Replacements in an antibody Fv against the REM-1 domain of protein kinase C-like 2

The target is the REM-1 domain of Schizosaccharomyces pombe protein kinase C-like 2: NYDTPLTISKISFLLQQLEFKLSVEEQYRKGIEKMAKLYEREHDRRSIAEAEKKYVESAQKITLLKQALKRYHDLHIE

The starting antibody Fv, numbered sequentially along each chain, is: VH: QVQLVQSGAEVKKPGASVKVSCKASGYTFRASPMHWVRQAPGQGLEWMGYIIRELGEIKYNEKFKGKATMTSDTSASTAYMELSSLRSDDTAVYYCARGLSFFHSFHYWGQGTTVTVSS VL: DIVMTQSPSTLSASVGDRVTITCKASQSIDDNLAWYQQKPGKAPKLLISDADVLKSGVPSRFSGSGSGTEFTLTISSLQPDDFATYFCQQLEDPPLTFGQGTKLEIK

The predicted pose of the binder on its target:
């Protein structure tokens, strides 16, 4: 349906995809937190710094995904 | 040497507001949350929320939404918590706290700021 | 919200006693549990992170155990310096709730 305007069923599909991506990214962020806990126990400062970078990148993706979800949710309701 | 230094004690009347500061020094993980914790006289600890300056992320305990406003100063490494429309049951010691990194256990604590609300 | 329930609320013990404080979570928090010690007029001090990881500078008589929903803090041989209030905290899911505290009184 490449030429079809956005429909309610197409919006519902996009919402499901975004919700899945958000869930995966949130789990990834939690994994980074767990890795950082291990690196702190080992006093591995370089690995902690790398985990911080990944955490910031993941948090930014989560923000964008939440914004997209809100936009398409508003379209779905309307 | 990580230190969290809070602003001094405040005495306020009901209806007023107060802004507590927490200046952090010596830490290396700017993306970690700064948490705020309340302790009413003779009572336990209550988590109020956190702010992550680097991400612009704020999470409130629902109990304190509308009462507390958390902000930060990007240049001075200082976090703030403002309490509005003060009531006598807002009388408490307010702590800032921080983990070694991320959402870990609160390793660093400020000395606490006593806010007293009395008629 | 995850409710953290500590027991007992108050505990009286003598120097040299083995003391156990229990914390129960209303749902699984895996090992995301911290123990704090607080003396009057002072900020809390972190003793144990991740249920069983003793923090640097904390005496070895302190130990933690548990996972899931039930956790314990044990002081193997109570010392006068251990007079304080102890709190558990879950760090699994916001709000990051504390237990109500256990006041340890030294006889």
């Amino acid at each position: 349906n490449y030429d079809t305007p956005l429909t309610i069923s197409k919006i519902s599909f996009l919402l499901q995809q975004l919700e899945f991506k958000l869930s995966v990214e949130e789990q990834y962020r939690k994994g980074i937190e767990k890795m950082a806990k291990l690196y702190e126990r080992e006093h591995d400062r370089r690995s902690i710094a790398e985990a911080e970078k990944k955490y910031v990148e993941s948090a930014q993706k989560i923000t964008l995904l939440k914004q997209a979800l809100k936009r398409y949710h508003d379209l779905h309701i309307e | 040497q990580v230190q969290l230094v809070q602003s001094g004690a405040e005495v306020k009347k009901p209806g007023a507001s107060v802004k507590v500061s927490c200046k952090a020094s010596g830490y290396t993980f700017r993306a970690s949350p700064m948490h705020w914790v309340r302790q009413a006289p003779g009572q336990g600890l209550e988590w109020m929320g956190y702010i992550i300056r680097e991400l612009g992320e704020i999470k409130y305990n629902e109990k304190f939404k509308g009462k507390a406003t958390m902000t930060s100063d990007t240049s001075a490494s200082t976090a703030y918590m403002e309490l509005s429309s003060l009531r006598s049951d807002d009388t408490a010691v307010y702590y800032c706290a921080r983990g070694l990194s991320f959402f870990h256990s609160f390793h660093y604590w400020g000395q606490g700021t006593t806010v007293t609300v009395s008629s | 919200d995850i409710v953290m329930t500590q027991s007992p609320s108050t505990l009286s013990a003598s120097v040299g006693d083995r003391v156990t404080i229990t914390c129960k979570a209303s749902q699984s928090i895996d090992d995301n549990l911290a123990w704090y010690q607080q003396k009057p007029g002072k900020a809390p001090k972190l003793l144990i992170s991740d249920a069983d990881v003793l923090k640097s500078g904390v005496p070895s008589r302190f130990s933690g155990s548990g996972s899931g929903t039930e956790f314990t803090l044990t002081i193997s041989s109570l010392q006068p310096d251990d007079f304080a209030t102890y709190f558990c905290q879950q760090l699994e899911d916001p709000p990051l709730t504390f237990g109500q505290g256990t006041k340890l009184e030294i006889k």

All structures and effects on binding described here are computed predictions, not measurements.

Round 1 makes the replacement heavy-chain E57->D in CDR-H2. The starting design cannot be placed reliably on the target, so what E57 touches is unknown. Predicted affinity turns out about the same. Shortening the acid leaves the placement just as uncertain, and E57 stays.

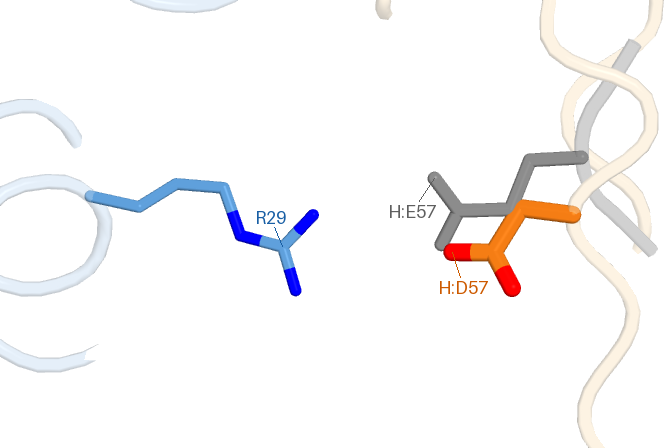
Heavy-chain E57->D with target R29, showing the old side chain in gray, the new one in orange and the target residue in blue. Each close-up shows one of several predicted models, with close polar atoms joined by dashes; the text follows the consensus of the predictions, so the two can differ.

Round 2 tries heavy-chain A31->V in CDR-H1, again with no dependable contacts for the old residue. Edited this way, the binder is predicted to bind more strongly. It now has a defined pose, in which V31 rests against target E52 and Y55 and makes a backbone hydrogen bond to that glutamate. Valine's extra methyl groups probably reach a surface that alanine cannot. V31 is carried forward.

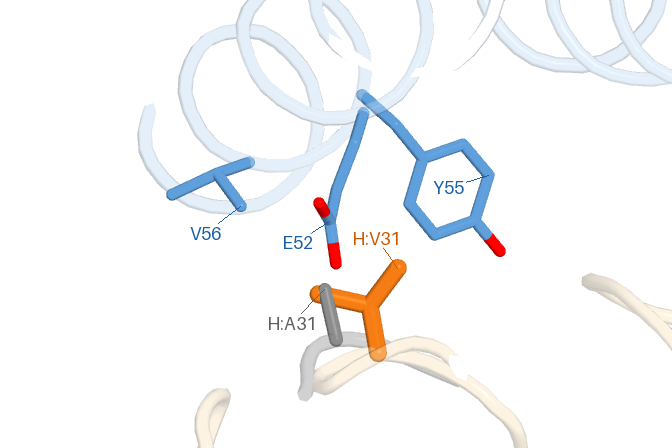
Heavy-chain A31->V with target E52, Y55 and V56.

Round 3 makes heavy-chain V31->L, changing the residue that lies against target E52 and Y55. The binder bearing leucine is predicted to engage less tightly than the best design so far. Its pose becomes uncertain, which suggests that compact, beta-branched valine fits here better than a longer side chain. V31 stays.

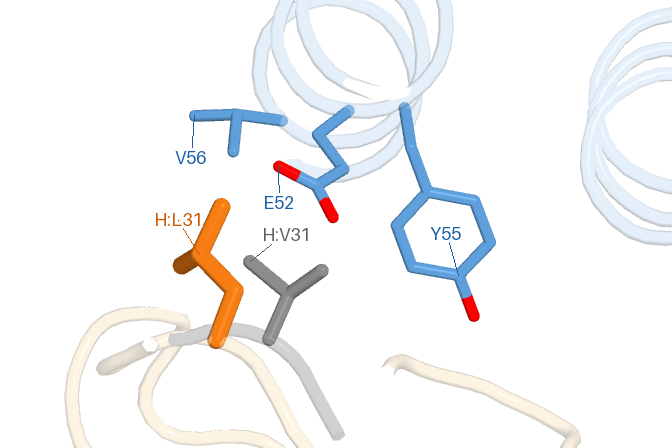
Heavy-chain V31->L with target E52, Y55 and V56.

Round 4 tries heavy-chain S101->K in CDR-H3, where serine hydrogen-bonds to target E40. This variant's affinity is estimated to be close to that of the best design so far. The lysine forms a salt bridge with target E52 and the pose shifts, bringing heavy-chain V31 against target V56 and A59 while heavy-chain L55 leaves target Y55. Gains and losses seem to cancel, and S101 stays.

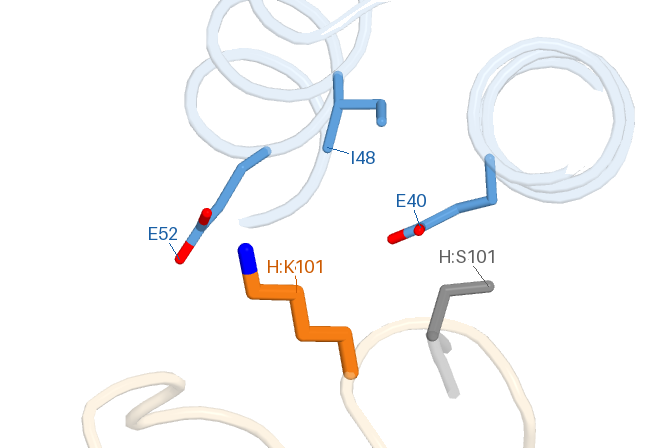
Heavy-chain S101->K with target E40, I48 and E52.

Round 5 makes heavy-chain I52->L, at a CDR-H2 residue that only grazes target R29 and Y55. Predicted binding gets worse, and no reliable pose remains. Such faint contacts do not explain the loss, though isoleucine may help shape the loop. I52 stays.

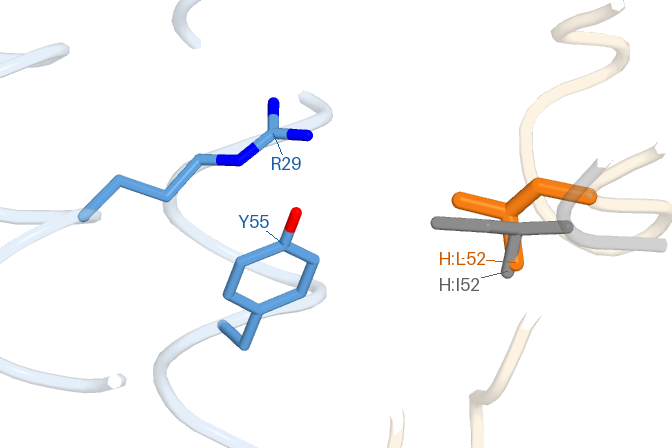
Heavy-chain I52->L with target R29 and Y55.

Round 6 tries light-chain D30->W in CDR-L1, where the aspartate has no consistent partner on the target. Binding is expected to stay roughly level. The tryptophan finds no partner either, so its large ring probably has little to bury itself against. Elsewhere, heavy-chain H104 gains a hydrogen bond to target E40 and light-chain D31 loses its salt bridge with target K37. The replacement is dropped.

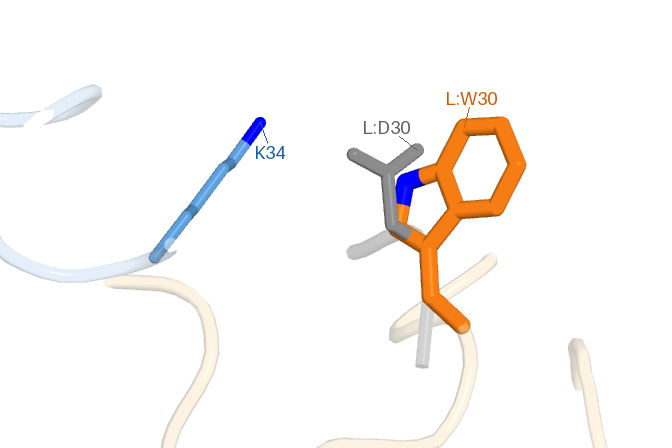
Light-chain D30->W with target K34.

Round 7 combines heavy-chain L100->P + F102->I in CDR-H3. The leucine lies against target E40, and the phenylalanine against target E33, A36, A51, E52 and Y55. Predicted affinity turns out higher. P100 only brushes the glutamate, while I102 nestles among target I32, A36, E52 and Y55. Neighboring heavy-chain F103 gains contact with target A36, K37 and E40. A stiffer loop with a smaller hydrophobic side chain may let that ring settle, though neither replacement can be credited alone. Both are carried forward.

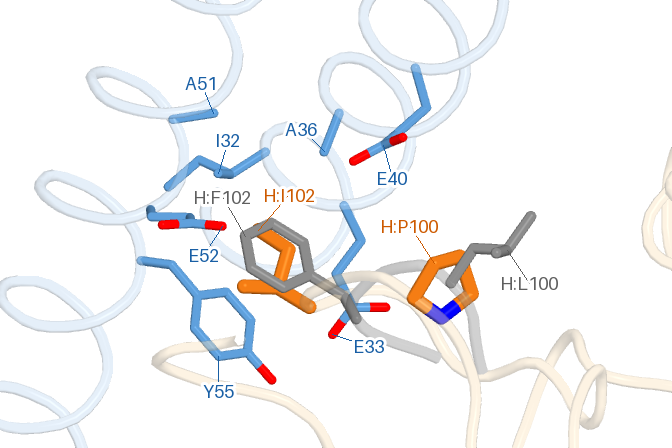
Heavy-chain L100->P + F102->I with target I32, E33, A36, E40, A51, E52 and Y55.

Round 8 makes heavy-chain V31->Y, where valine now touches target Y55. With this replacement, the binder is predicted to bind less strongly. The tyrosine meets target V56 instead, and light-chain D50 loses its packing against target K37. As with leucine, the side chain is probably too large for the spot valine fills. V31 stays.

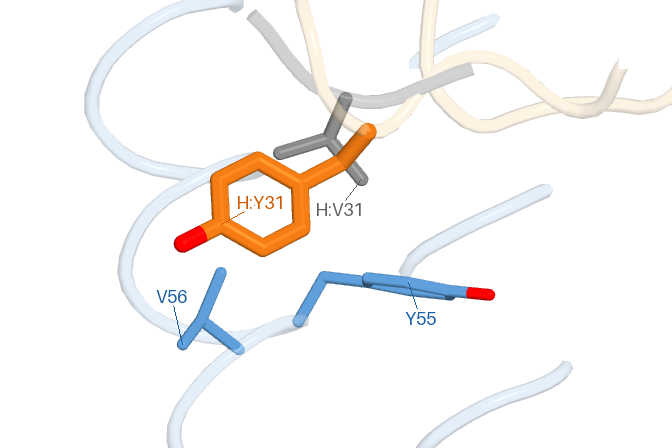
Heavy-chain V31->Y with target Y55 and V56.

Round 9 pairs heavy-chain F29->S + F103->E. F29, in CDR-H1, hardly reaches target E52, whereas F103 covers target E33, A36, K37 and E40. This binder is predicted to engage about as tightly as the best design so far. S29 hydrogen-bonds to target E52, and E103 lies along target K37 and hydrogen-bonds to its backbone. These polar contacts may offset the lost ring packing. Neither replacement is kept.

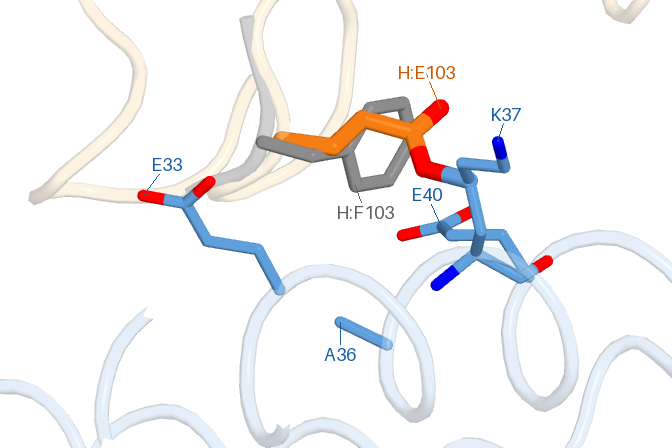
Heavy-chain F103->E with target E33, A36, K37 and E40.

Round 10 tries heavy-chain R30->N + light-chain D52->E. The arginine forms a salt bridge with target E52 but sits near the like charge of target R45, while the aspartate, in CDR-L2, just grazes target R41. Affinity is estimated to be close to that of the best design so far. Neither new residue holds a lasting contact, and removing an attraction together with a repulsion may leave little net change. The pair is dropped.

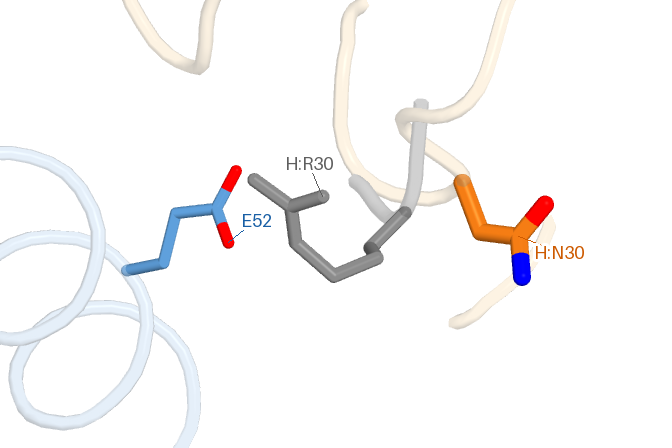
Heavy-chain R30->N with target E52.

Round 11 makes heavy-chain I102->Y + F103->D. The isoleucine touches target I32, A36, E52 and Y55, and the phenylalanine target E33, A36, K37 and E40. Predicted binding gets far worse, and the binder can no longer be placed with confidence. Tyrosine may crowd the site, and aspartate may be repelled by the target's glutamates, but the two effects cannot be separated. Neither replacement is kept.

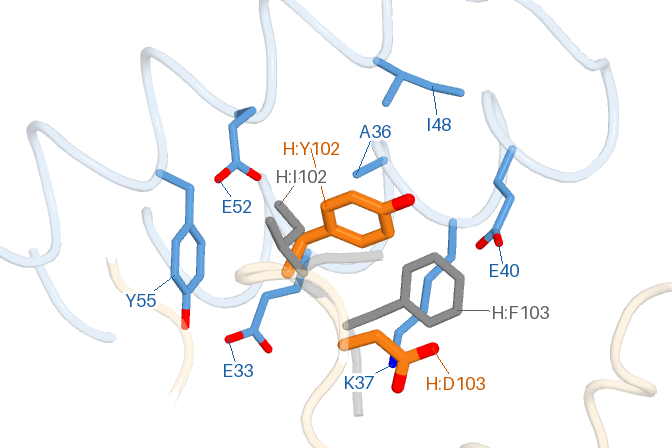
Heavy-chain I102->Y + F103->D with target E33, A36, K37, E40, I48, E52 and Y55.

Round 12 tries light-chain V53->Y in CDR-L2, where valine leans on target R41. Binding is expected to increase relative to the best design so far. The tyrosine keeps the same partner, while heavy-chain P100 closes in on target E40 and light-chain D50 loses its packing against target K37. An aromatic ring probably offers the long, flat-ended arginine a broader surface than valine does. Light-chain Y53 is carried forward.

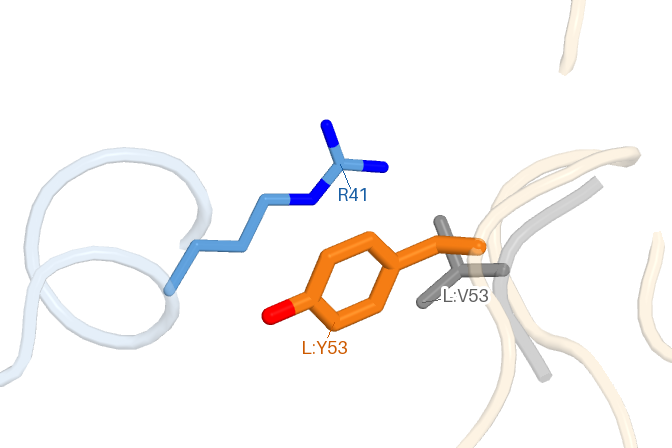
Light-chain V53->Y with target R41.

Round 13 makes heavy-chain F103->Q, replacing the ring that spans target E33, A36, K37 and E40. Predicted affinity turns out slightly lower. Of those partners the glutamine keeps only K37, which also loses its hydrogen bond with light-chain N32. The ring's wider coverage seems to help, but modestly, since a long polar side chain nearly stands in for it. F103 stays.

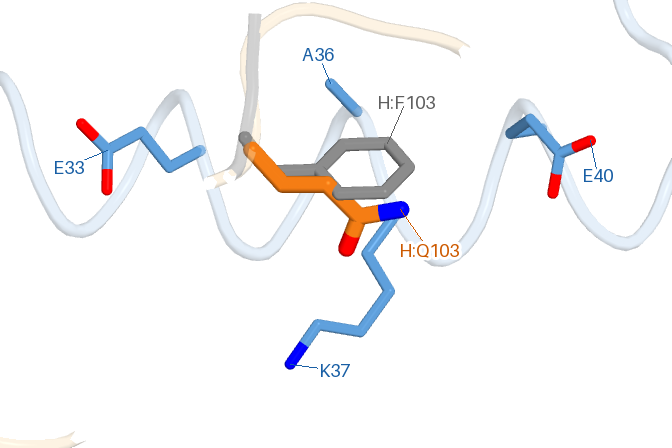
Heavy-chain F103->Q with target E33, A36, K37 and E40.

Round 14 combines heavy-chain P100->Y + H104->K. The proline rests on target E40, and the histidine makes only glancing contact with target E33. So edited, the binder is predicted to bind more strongly. K104 forms a salt bridge with target E33, while Y100 merely brushes target R45. The pose shifts, laying heavy-chain F29 across target E52, Y55 and V56, and costing heavy-chain E57 a salt bridge with target R29. The new charge pair and the reseating are plausible reasons, though this round isolates neither replacement. Both are carried forward.

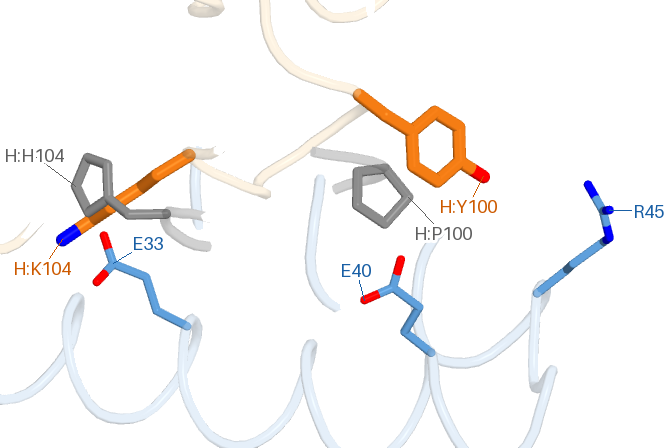
Heavy-chain P100->Y + H104->K with target E33, E40 and R45.

Round 15 tries heavy-chain S101->R + K104->H. The serine now hydrogen-bonds to target E52, and the lysine pairs with target E33. This binder is predicted to engage less tightly than the best design so far. R101 touches target I48 and forms a salt bridge with target E52, but comes close to positively charged target R45. H104 meets target E33 through packing and a hydrogen bond, without a salt bridge. The repulsion, the lost charge pair or both may be responsible. Neither replacement is kept.

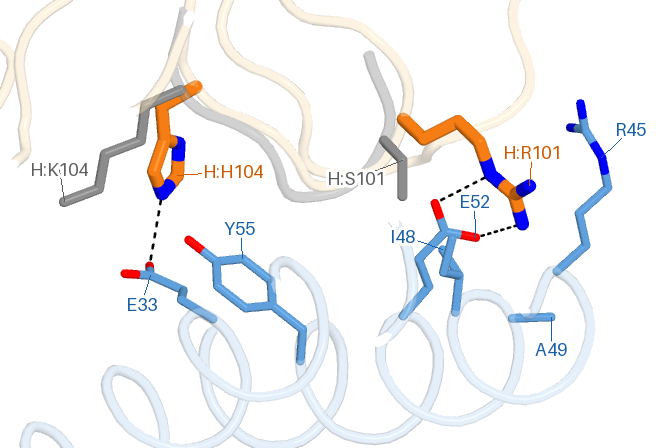
Heavy-chain S101->R + K104->H with target E33, R45, I48, A49, E52 and Y55.

Round 16 makes light-chain D52->E alone, now that the aspartate forms a salt bridge with target R41. Affinity is estimated to be far lower than that of the best design so far. Glutamate keeps the bridge, so the local contacts do not explain the drop. Farther away, heavy-chain F29 leaves target E52 and heavy-chain V31 trades target V56 for A59. The longer acid may displace the binder once this position is engaged, which it hardly is in round 10. D52 stays.

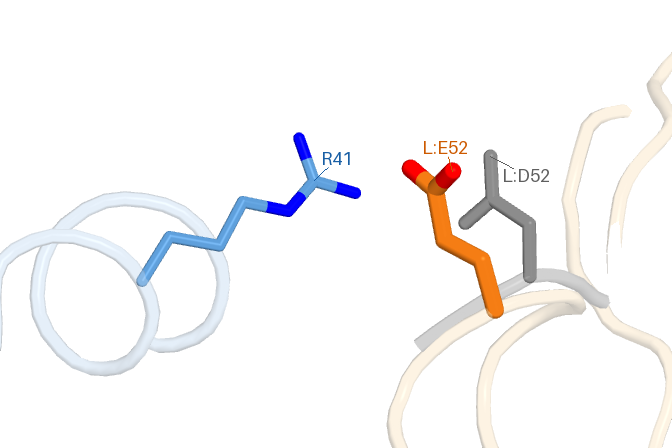
Light-chain D52->E with target R41.

Round 17 pairs heavy-chain S101->F + light-chain K55->D. The serine hydrogen-bonds to target E52, and the lysine, in CDR-L2, forms a salt bridge with target E40. Predicted binding gets far worse, with no trustworthy pose. Phenylalanine cannot supply serine's side-chain hydrogen bond, and aspartate would face a like charge, so either could be the cause. The pair is dropped.

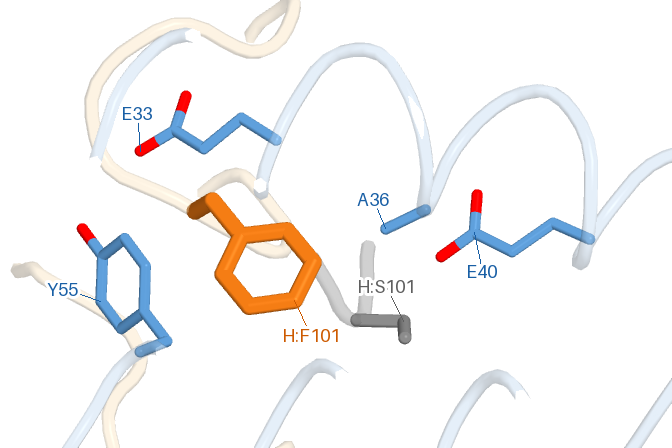
Heavy-chain S101->F, with the old binder laid onto the new pose, beside target E33, A36, E40 and Y55.

Round 18 tries heavy-chain F29->Y + F103->S. F29 lies across target E52, Y55 and V56, and F103 now rests on target A36 and E40. Binding is expected to decrease sharply. In a shifted pose, Y29 has no stable contact, S103 scarcely reaches target E40, and light-chain Y53 loses its hydrogen bond to that glutamate's backbone. Losing both rings' packing is the likely reason. Changing these positions may be tolerated in round 9 because F29 is hardly engaged there and new hydrogen bonds compensate. Both phenylalanines stay.

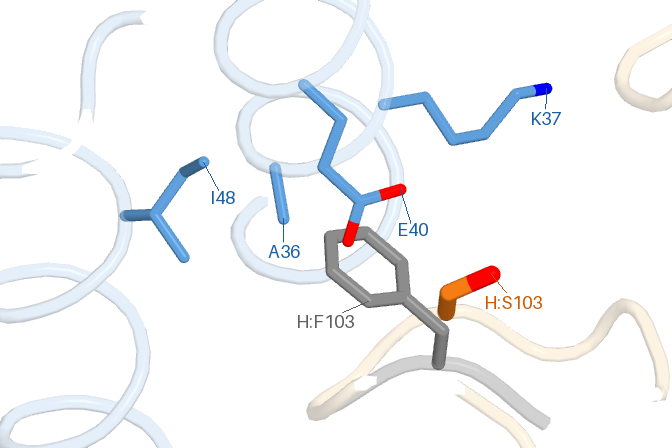
Heavy-chain F103->S with target A36, K37, E40 and I48.

Round 19 makes heavy-chain R30->Y, where the arginine now only skims target V56 and Q60. Predicted affinity turns out slightly lower. The tyrosine packs against the valine and hydrogen-bonds to the glutamine, but heavy-chain L55 loses target A59 and Q60, and heavy-chain I102 trades target E33 for A36. The new contacts apparently do not quite repay those displaced. R30 stays.

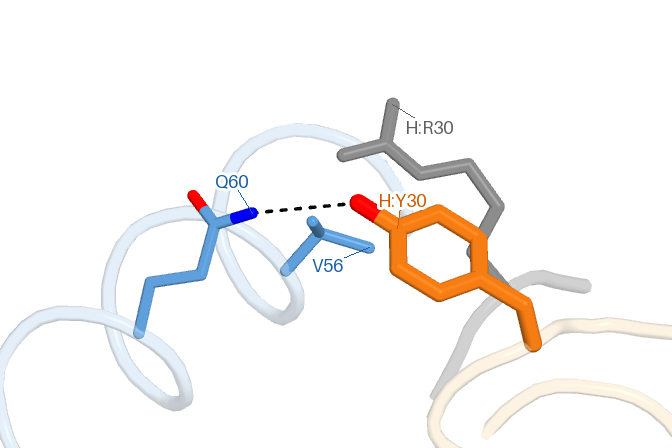
Heavy-chain R30->Y with target V56 and Q60.

The best design overall comes from round 14 and is predicted to bind far better than the start, with a confidently modelled interface. It differs from the start by heavy-chain A31->V + L100->Y + F102->I + H104->K and light-chain V53->Y.

Its sequence is: VH: QVQLVQSGAEVKKPGASVKVSCKASGYTFRVSPMHWVRQAPGQGLEWMGYIIRELGEIKYNEKFKGKATMTSDTSASTAYMELSSLRSDDTAVYYCARGYSIFKSFHYWGQGTTVTVSS VL: DIVMTQSPSTLSASVGDRVTITCKASQSIDDNLAWYQQKPGKAPKLLISDADYLKSGVPSRFSGSGSGTEFTLTISSLQPDDFATYFCQQLEDPPLTFGQGTKLEIK

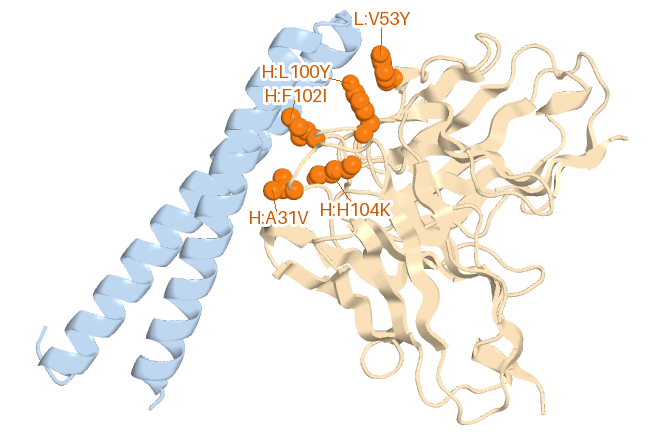
The whole final complex, with the target in pale blue, the binder in pale orange and the side chains that differ from the start as orange spheres.

Against this target, the predictions favor closely fitted hydrophobic side chains on the helices, bordered by complementary charges. In the heavy chain, F29 and V31 cover the patch around target Y55 and V56, with valine preferred at position 31 over alanine, leucine and tyrosine. Heavy-chain L55 extends that coverage to target A59 and Q60. In CDR-H3, I102 sits against target E33, A51, E52 and Y55, and the ring of F103 against target A36 and E40. On either side, small polar heavy-chain S101 hydrogen-bonds to target E52, and positive heavy-chain K104 pairs with target E33.

In the light chain, the predictions favor acids facing the target's basic residues: D31 and D50 for target K37, joined by a hydrogen bond from N32, and the short D52 for target R41. Light-chain K55 supplies a positive charge for target E40, and light-chain Y53 an aromatic face for target E40 and R41.

The predictions argue against extra bulk at heavy-chain position 31, leucine at heavy-chain position 52, and a longer acid at light-chain position 52 once its salt bridge has formed. Less directly, the paired replacements warn against bringing like charges together or giving up several hydrophobic contacts at once. A new local contact is favored only when it is worth more than what it disturbs elsewhere in the interface.